Researcher: Which surface of the target does this binder cover? The target is a BLUF domain-containing protein from unclassified Sphingomonas, and the sequence may be only one domain of it. The binder is an antibody Fv: HC is the VH chain, LC the VL chain, each numbered sequentially from its first residue.
Target sequence: MRQLLYVSSSTPSVVIDVPRIVAQSRQNNALDGVTGLLWSDGKRFLQVLEGPADSVSATFARIRRDPRHRAIVILHDREIETRQFGSWTMAQRGAGDSGDAFDAQMRRLLDNASDSVRGSFLGLIAARA
Starting binder, HC then LC: VH: EVQLVESGGDLVKPGGSLKLSCAASGFDFRYSWMSWVRQTPDKRLEWVATINPDEEDKYYPDSVKGRFTISRDNAKNTLYLQMSSLKSEDSAMYYCARLDLQHALALKYWGQGTLVTVSA VL: DIVMTQSPSSLTVTAGEKVTMSCTSSQSEQDDDNYDMTPTWYQQKPGQPPKVLIYWIDYRFSGVPDRFTGSGSGTDFTLTISSVQAEDLAVYYCQNIENGRFTFGGGTKLELK

Co-folded model of the target and the binder:
Amino acid sequence: MRQLLYVSSSTPSVVIDVPRIVAQSRQNNALDGVTGLLWSDGKRFLQVLEGPADSVSATFARIRRDPRHRAIVILHDREIETRQFGSWTMAQRGAGDSGDAFDAQMRRLLDNASDSVRGSFLGLIAARA
Amino acid sequence: EVQLVESGGDLVKPGGSLKLSCAASGFDFRYSWMSWVRQTPDKRLEWVATINPDEEDKYYPDSVKGRFTISRDNAKNTLYLQMSSLKSEDSAMYYCARLDLQHALALKYWGQGTLVTVSA
Amino acid sequence: DIVMTQSPSSLTVTAGEKVTMSCTSSQSEQDDDNYDMTPTWYQQKPGQPPKVLIYWIDYRFSGVPDRFTGSGSGTDFTLTISSVQAEDLAVYYCQNIENGRFTFGGGTKLELK
Repeated sequence: MRQLLYVSSSTPSVVIDVPRIVAQSRQNNALDGVTGLLWSDGKRFLQVLEGPADSVSATFARIRRDPRHRAIVILHDREIETRQFGSWTMAQRGAGDSGDAFDAQMRRLLDNASDSVRGSFLGLIAARA
Repeated sequence: EVQLVESGGDLVKPGGSLKLSCAASGFDFRYSWMSWVRQTPDKRLEWVATINPDEEDKYYPDSVKGRFTISRDNAKNTLYLQMSSLKSEDSAMYYCARLDLQHALALKYWGQGTLVTVSA
Repeated sequence: DIVMTQSPSSLTVTAGEKVTMSCTSSQSEQDDDNYDMTPTWYQQKPGQPPKVLIYWIDYRFSGVPDRFTGSGSGTDFTLTISSVQAEDLAVYYCQNIENGRFTFGGGTKLELK
């Protein structure tokens, strides 16, 4: 099973409709057997994708063509034995978002993630400002 | 303030071994991706190794793979590079560097380096 | 593995002139997803470690003067200094990262007359 972790810049001119993105991505990823987590602060995306190699490849090809993602940098692309996420989820930090509630949500979503995946998300979240 | 202090560089003969250390402070070391980068006498920069926070992912170029081992002790905030089967082309200033996820994994913070000289 | 080629290897210019240097990747230009290079540019002055100048192709790092501009796409990337100043004397390196692996260009040395 393939796991892909990447960071990207969000395109400044593209309006992001979070509820619609979540609905579309959750449906597509469920059909393809892709699980993971997408984080965004409105300026950046950090995403981990996991699943069958062909499904992860197809999902990532769509991401590379998606106008919402720019300047994609892959942190790792590796084989794993077991999934670290039960479903695909998106989390977005809003400008006025409560730090404590958002942090608690992120920690729950990362509960079964490896330390490298957890550390990447928590490290990026801690570097806000 | 972020600080990275390398040590352990020395003069060694070909085939010898060295262990470099990098003491880290001023940031949460246990969540940081860390690298070793060397600069040869002709001023070329060569990446040597990268390690993730939990030591499950270690990356090396072919030129050092099998001879060098990156490791870390998160309790001591220390990064290591174990070097063996050293060759003259390994002579360089070795820098400890921290990756910055906020800036596309750029190497934002560098130490001042430790000098390794491999000479007969 | 990917090879990053920088040119020219050195430049000698007069203060106030525009300088352009290039960084080219060995990745195949026939790759359908040929937008995946996102180089970082470093400046290194004598006796100092490298410092980040530009990241994600064209974003200036904090405190970098706006005379420094990154550009490019695919496998071909450029760093431009619109009006060179004495403090810009340095070696400039491009760098790519993928899968935790770093590749540096050979550097471009900038000198003033």

Modeller: It covers a face built from strands and helices. The middle is greasy, with leucine, valine, isoleucine and alanine; small serines and glycines lie among them, and several arginines offer positive charge. Structures and rankings here are all computed, and no experiment stands behind them.

In the starting model, HC L101 and L105 pack on target L75, with L105 also on V73. LC W56 covers V7, S8, S9, R44 and A71. Two acids form salt bridges: HC D57 with target R78, and LC D58 with target R70.

Researcher: Compare the mutant carrying HC Q102Y, LC D33Y and LC N99K with the parent sequence. Which is predicted to bind more tightly?

Modeller: The mutant is, so all three substitutions carry forward. HC Q102 packs on target L124 and A127 and bonds to the backbone of A127. Y102 instead hydrogen-bonds to R44 and packs on R44, L124, A127 and R128. LC K99 keeps N99's backbone pairing with I74 and adds a salt bridge with D77. LC Y33, like D33, makes only slight contact. A broad aromatic ring and a well-placed positive charge probably help, but the three effects are not separated.

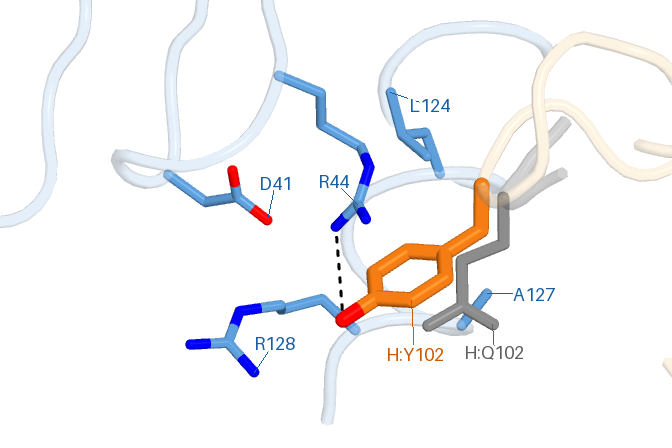
HC Q102Y, with the old side chain in gray, the new one in orange and target residues including R44, L124 and R128 in blue. These views use one predicted model apiece and draw its polar contacts as dashes; the text counts only contacts that most of the models share.

Researcher: Do HC L101Y and L105F together reduce the predicted affinity?

Modeller: No, it seems steady, and the parent sequence stays. L101 packs on target L75, S120 and L124; Y101 gives up L75 but reaches G119 and G123. F105 keeps V73 and L75 and adds V7. Elsewhere, HC W33 loses a hydrogen bond to S120. The gains and losses plausibly cancel.

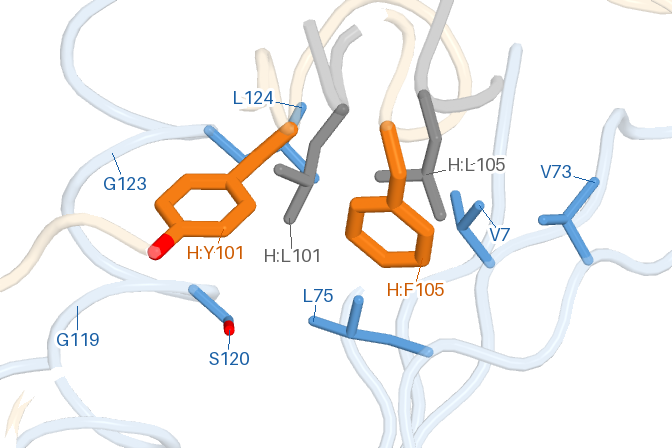
HC L101Y and L105F beside target residues including V7, V73, L75 and L124.

Researcher: Is the binder predicted to bind better with HC Y31R, HC Y102D and LC Y59S?

Modeller: No, far worse, and the parent sequence stays. In the parent, HC Y31 packs on target G119 and L122, HC Y102 holds R44, and LC Y59 bonds to S9 and the backbone of S10. The mutant gives no trustworthy placement, so its new contacts cannot be described. Losing three aromatic rings at once is a likely cause, though the blame cannot be divided.

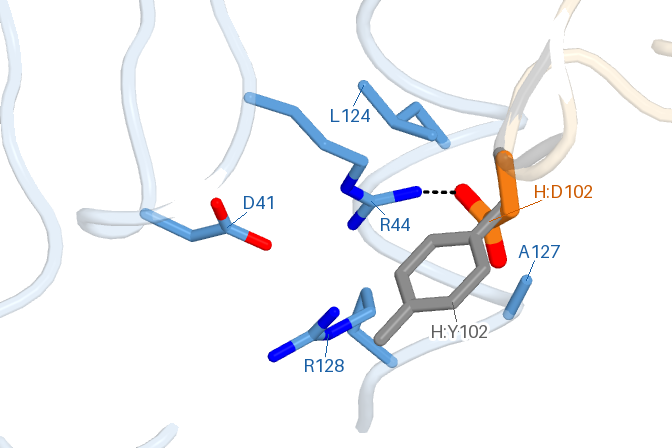
HC Y102D beside target residues including R44, L124, A127 and R128.

Researcher: Does LC D32E leave the predicted affinity intact?

Modeller: Yes, it holds, and the parent sequence is unchanged. Neither D32 nor E32 has a steady contact with the target, and the negative charge is the same. A few contacts shift elsewhere, such as LC Y35 now packing on target R64, without a visible net effect.

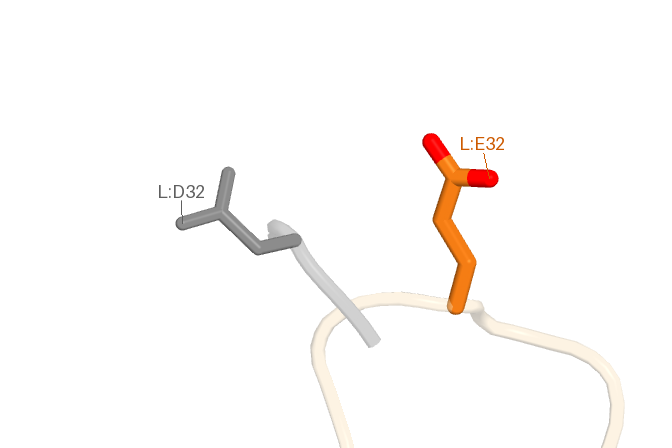
LC D32E, with the old binder laid onto the new pose; no target residue is close enough to be drawn.

Researcher: What do HC P53Q and L101V do to the predicted affinity?

Modeller: They raise it, and both join the parent sequence. P53 packs on target S116, whereas Q53 hydrogen-bonds to S120. V101 keeps L101's contacts with L75, S120 and L124 and adds V7 and L46. A polar side chain near serines and a compact greasy one among greasy neighbours both make sense, but the pair is not split.

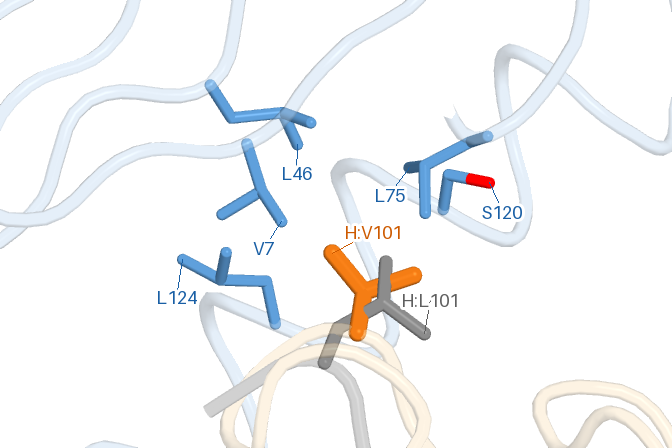
HC L101V beside target residues V7, L46, L75, S120 and L124.

Researcher: After LC I57M, is the predicted binding going down?

Modeller: No, it stays level, so I57 remains. I57 only grazes target R70 and A71, and M57 only grazes R70. One greasy side chain replaces another at a spot with little contact to lose.

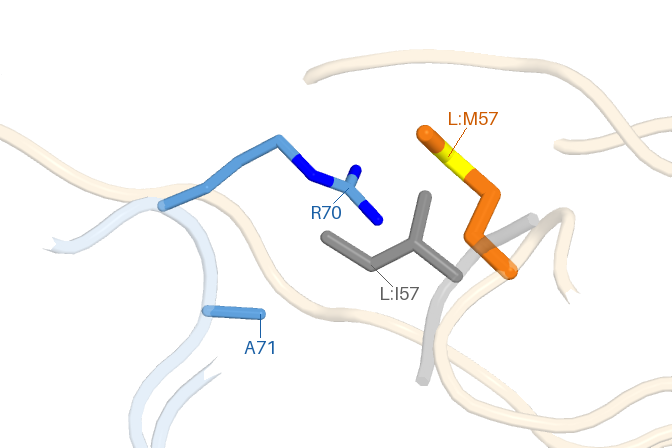
LC I57M beside target residues R70 and A71.

Researcher: Compare the HC Y31K and LC I57Q mutant with the parent sequence. Which is expected to bind more tightly?

Modeller: The parent sequence is. HC Y31 packs on target G119, L122 and G123, while K31 only grazes the first two. LC Q57 loses even the slight contact of I57. Trading a ring for a charged chain beside L122 may hurt, but the mutant does not isolate it from I57Q.

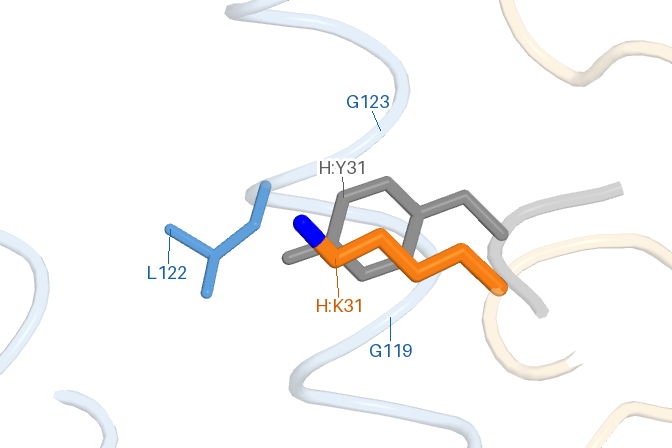
HC Y31K beside target residues G119, L122 and G123.

Researcher: Do HC A104S, HC L105I and LC N34D reduce the predicted affinity?

Modeller: Yes, it seems to decrease, and none is kept. HC S104 still grazes target V73 but loses A104's touch on V7. HC I105 trades packing on L75 for V7 and V73. LC D34 gains a backbone hydrogen bond to R64. HC V101 also loses its packing on L46 and S120. The contacts move both ways and do not clearly explain the drop.

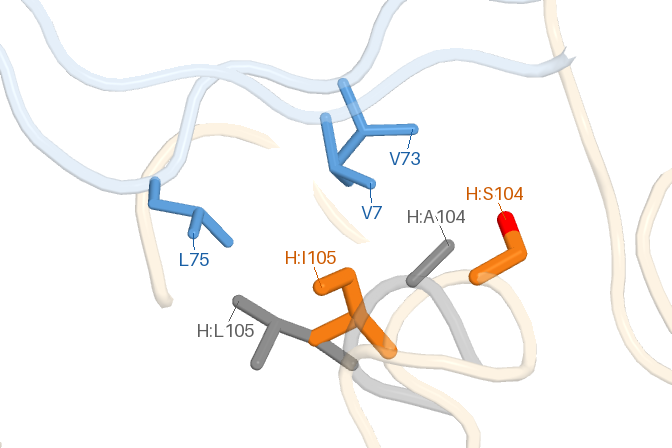
HC L105I and A104S beside target residues V7, V73 and L75.

Researcher: Is the binder predicted to bind better with HC Y31P, HC Y102I and LC Y59Q?

Modeller: No, worse, so the parent sequence stands. HC P31 only grazes target G119 and G123, and its contact with L122 is gone. HC I102 keeps the backbone hydrogen bond to R44 and packs on L124, but loses A127 and R128. LC Q59 swaps packing on S9 for a slight touch on R70. Again three rings disappear together, which probably costs packing, with no way to rank them.

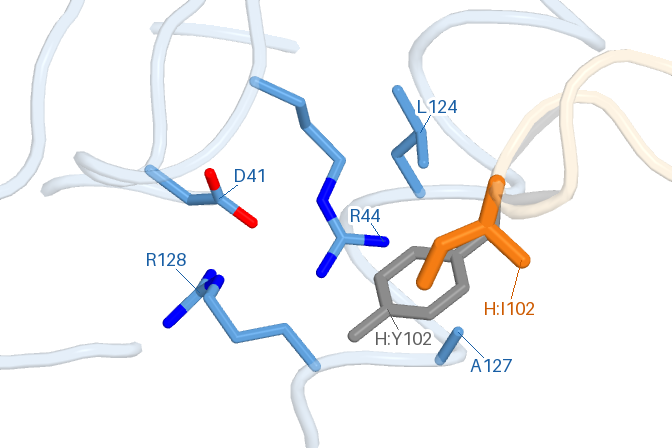
HC Y102I beside target residues including R44, L124, A127 and R128.

Researcher: Do HC D54V, HC Y59G and LC G100D leave the predicted affinity intact?

Modeller: Yes, it is about the same, and the parent sequence stays. HC D54 bonds to the backbone of target S116 but sits near D115, a like charge. V54 keeps the packing on both and loses the bond. HC N52 and Q53 gain hydrogen bonds to S116, which may compensate. HC Y59 and LC G100 make only slight contacts in the parent, and their replacements make none that last.

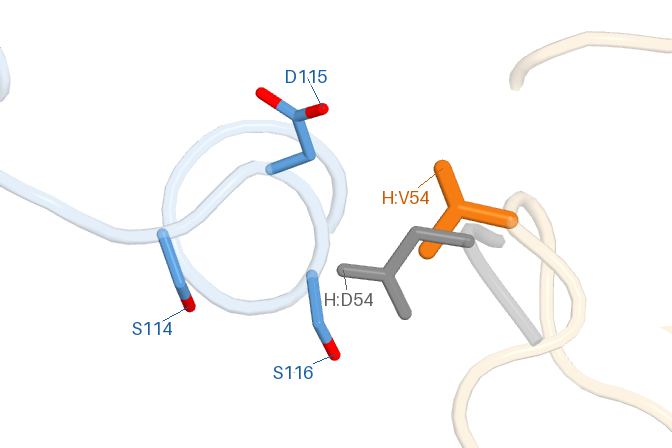
HC D54V beside target residues S114, D115 and S116.

Researcher: What do HC A104I and LC D31R do to the predicted affinity?

Modeller: Nothing meaningful, so neither is kept. HC A104 grazes target V7 and V73, and I104 packs on both. HC V101, however, loses its own packing on V7, so the larger greasy side chain may partly replace a contact already there. LC position 31 has no steady contact before or after.

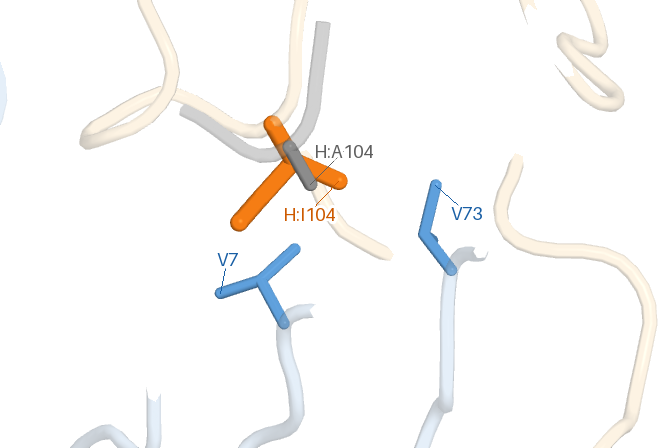
HC A104I beside target residues V7 and V73.

Researcher: With LC T38S and Y59F, is the predicted binding going down?

Modeller: No, it stays level, and the parent sequence is unchanged. T38 packs on target A71 and V73, which S38 only grazes. F59 keeps Y59's packing on S9. Retaining the ring at 59 probably matters more here than its hydroxyl, which makes no hydrogen bond in this parent model.

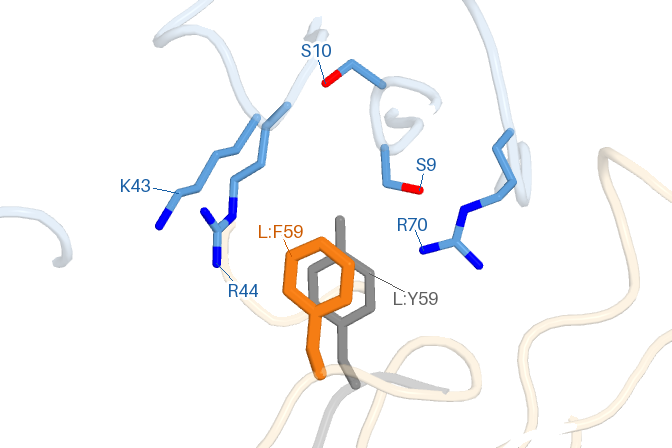
LC Y59F beside target residues including S9, S10, R44 and R70.

Researcher: Compare the LC Y35I mutant with the parent sequence. Which is predicted to bind more tightly?

Modeller: The mutant is, and I35 joins the parent sequence. Y35 only grazes target R64, while I35 packs on F60, R64, I72 and I74. A compact greasy side chain likely suits these greasy neighbours better than a tyrosine. This substitution is alone, so the predicted gain belongs to it.

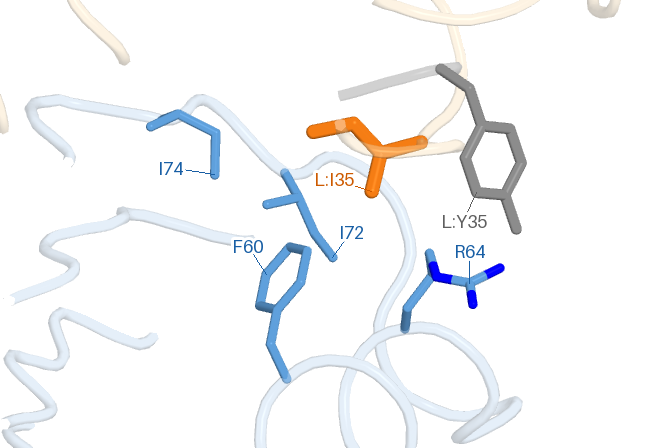
LC Y35I beside target residues F60, R64, I72 and I74.

Researcher: Do HC S32Y and W33F reduce the predicted affinity?

Modeller: No, it seems to increase, and both carry forward. S32 has no steady contact, whereas Y32 packs on target G123 and hydrogen-bonds to its backbone. F33 keeps W33's packing on L75. The new contacts at 32 are a plausible source of the gain, though the two are tested only together.

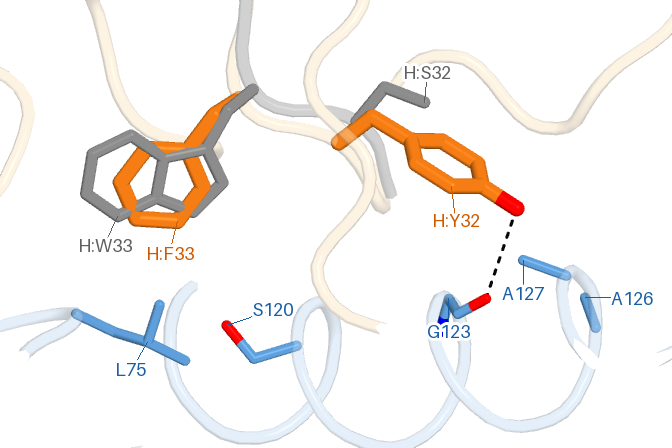
HC W33F and S32Y beside target residues including L75, S120 and G123.

Researcher: Is the binder predicted to bind better with LC T38S and I97L?

Modeller: No, about the same, so neither is kept. T38 packs on target A71, which S38 only grazes, along with V73. I97 packs on V73, and L97 only grazes it. LC Q30 also loses a hydrogen bond to the backbone of I72. These are mild changes in size, and the model seems to tolerate them.

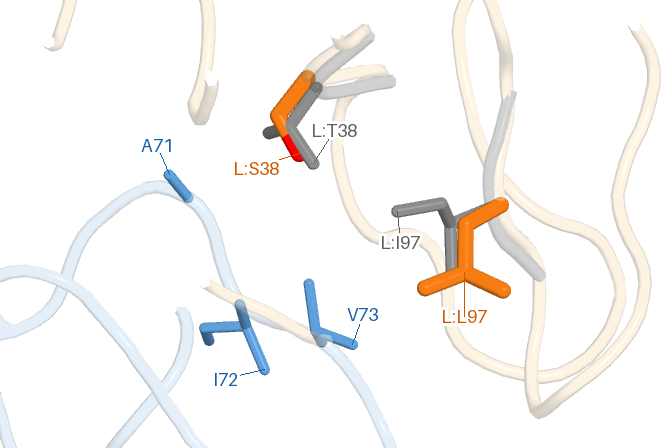
LC T38S and I97L beside target residues A71, I72 and V73.

Researcher: Do HC E56S and L99A leave the predicted affinity intact?

Modeller: Yes, it holds, and the parent sequence stays. E56 grazes target R78, while S56 hydrogen-bonds to it. HC position 99 has no steady contact either way. The new bond brings no visible gain, perhaps because HC D57 already pairs with R78.

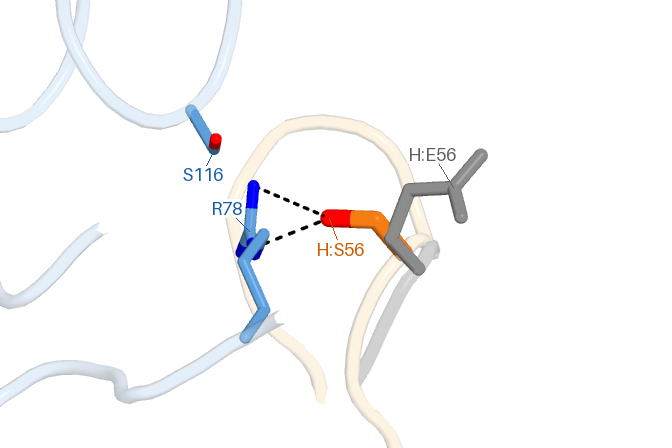
HC E56S beside target residues R78 and S116.

Researcher: Which sequence is the overall best?

Modeller: The parent sequence as it now stands, predicted to bind far better than the start. It carries HC S32Y, W33F, P53Q, L101V and Q102Y, and LC D33Y, Y35I and N99K.
Best binder, HC then LC: VH: EVQLVESGGDLVKPGGSLKLSCAASGFDFRYYFMSWVRQTPDKRLEWVATINQDEEDKYYPDSVKGRFTISRDNAKNTLYLQMSSLKSEDSAMYYCARLDVYHALALKYWGQGTLVTVSA VL: DIVMTQSPSSLTVTAGEKVTMSCTSSQSEQDDYNIDMTPTWYQQKPGQPPKVLIYWIDYRFSGVPDRFTGSGSGTDFTLTISSVQAEDLAVYYCQNIEKGRFTFGGGTKLELK

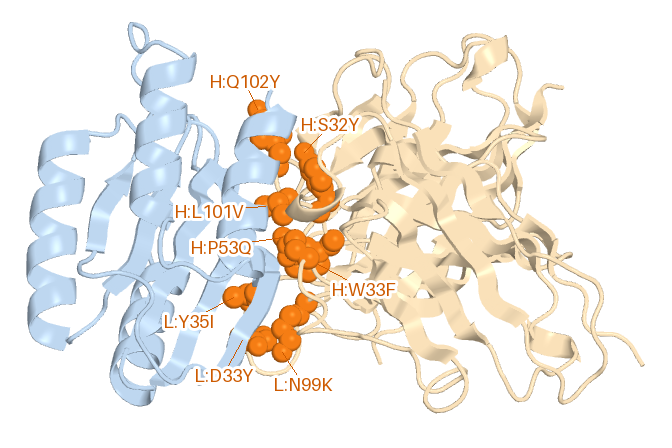
The whole final complex, target in pale blue and binder in pale orange, with side chains that differ from the start as orange spheres.

Researcher: What does this target want from a binder?

Modeller: The predictions favor aromatic rings at the edges and compact greasy side chains in the middle. On HC, keep tyrosine at 31, near target G119, L122 and G123: arginine, lysine and proline all appear in weaker mutants, though never alone. Tyrosine at 32 and phenylalanine at 33 do well together. Tyrosine at 102 suits R44, L124 and R128; aspartate and isoleucine there both come with losses, again in company.

For the greasy centre, valine at HC 101 and leucine at 105 serve well. Tyrosine and phenylalanine there are tolerated as a pair, while isoleucine at 105 appears in a weaker mutant. Glutamine at HC 53 suits the serines at 116 and 120.

On LC, isoleucine at 35 is the clearest lesson, because it is tested alone. Position 59 favors a ring, tyrosine or phenylalanine; serine and glutamine appear only in weaker mutants. Lysine at 99 arrives in a favorable trio, but its salt bridge with D77 is absent from the final model, where it packs on I74. HC D57 and LC D58 keep their salt bridges with R78 and R70 and are never varied, so their worth is inferred.

Avoid stripping several rings at once, and expect little from positions without steady contact, such as LC 31 and 32.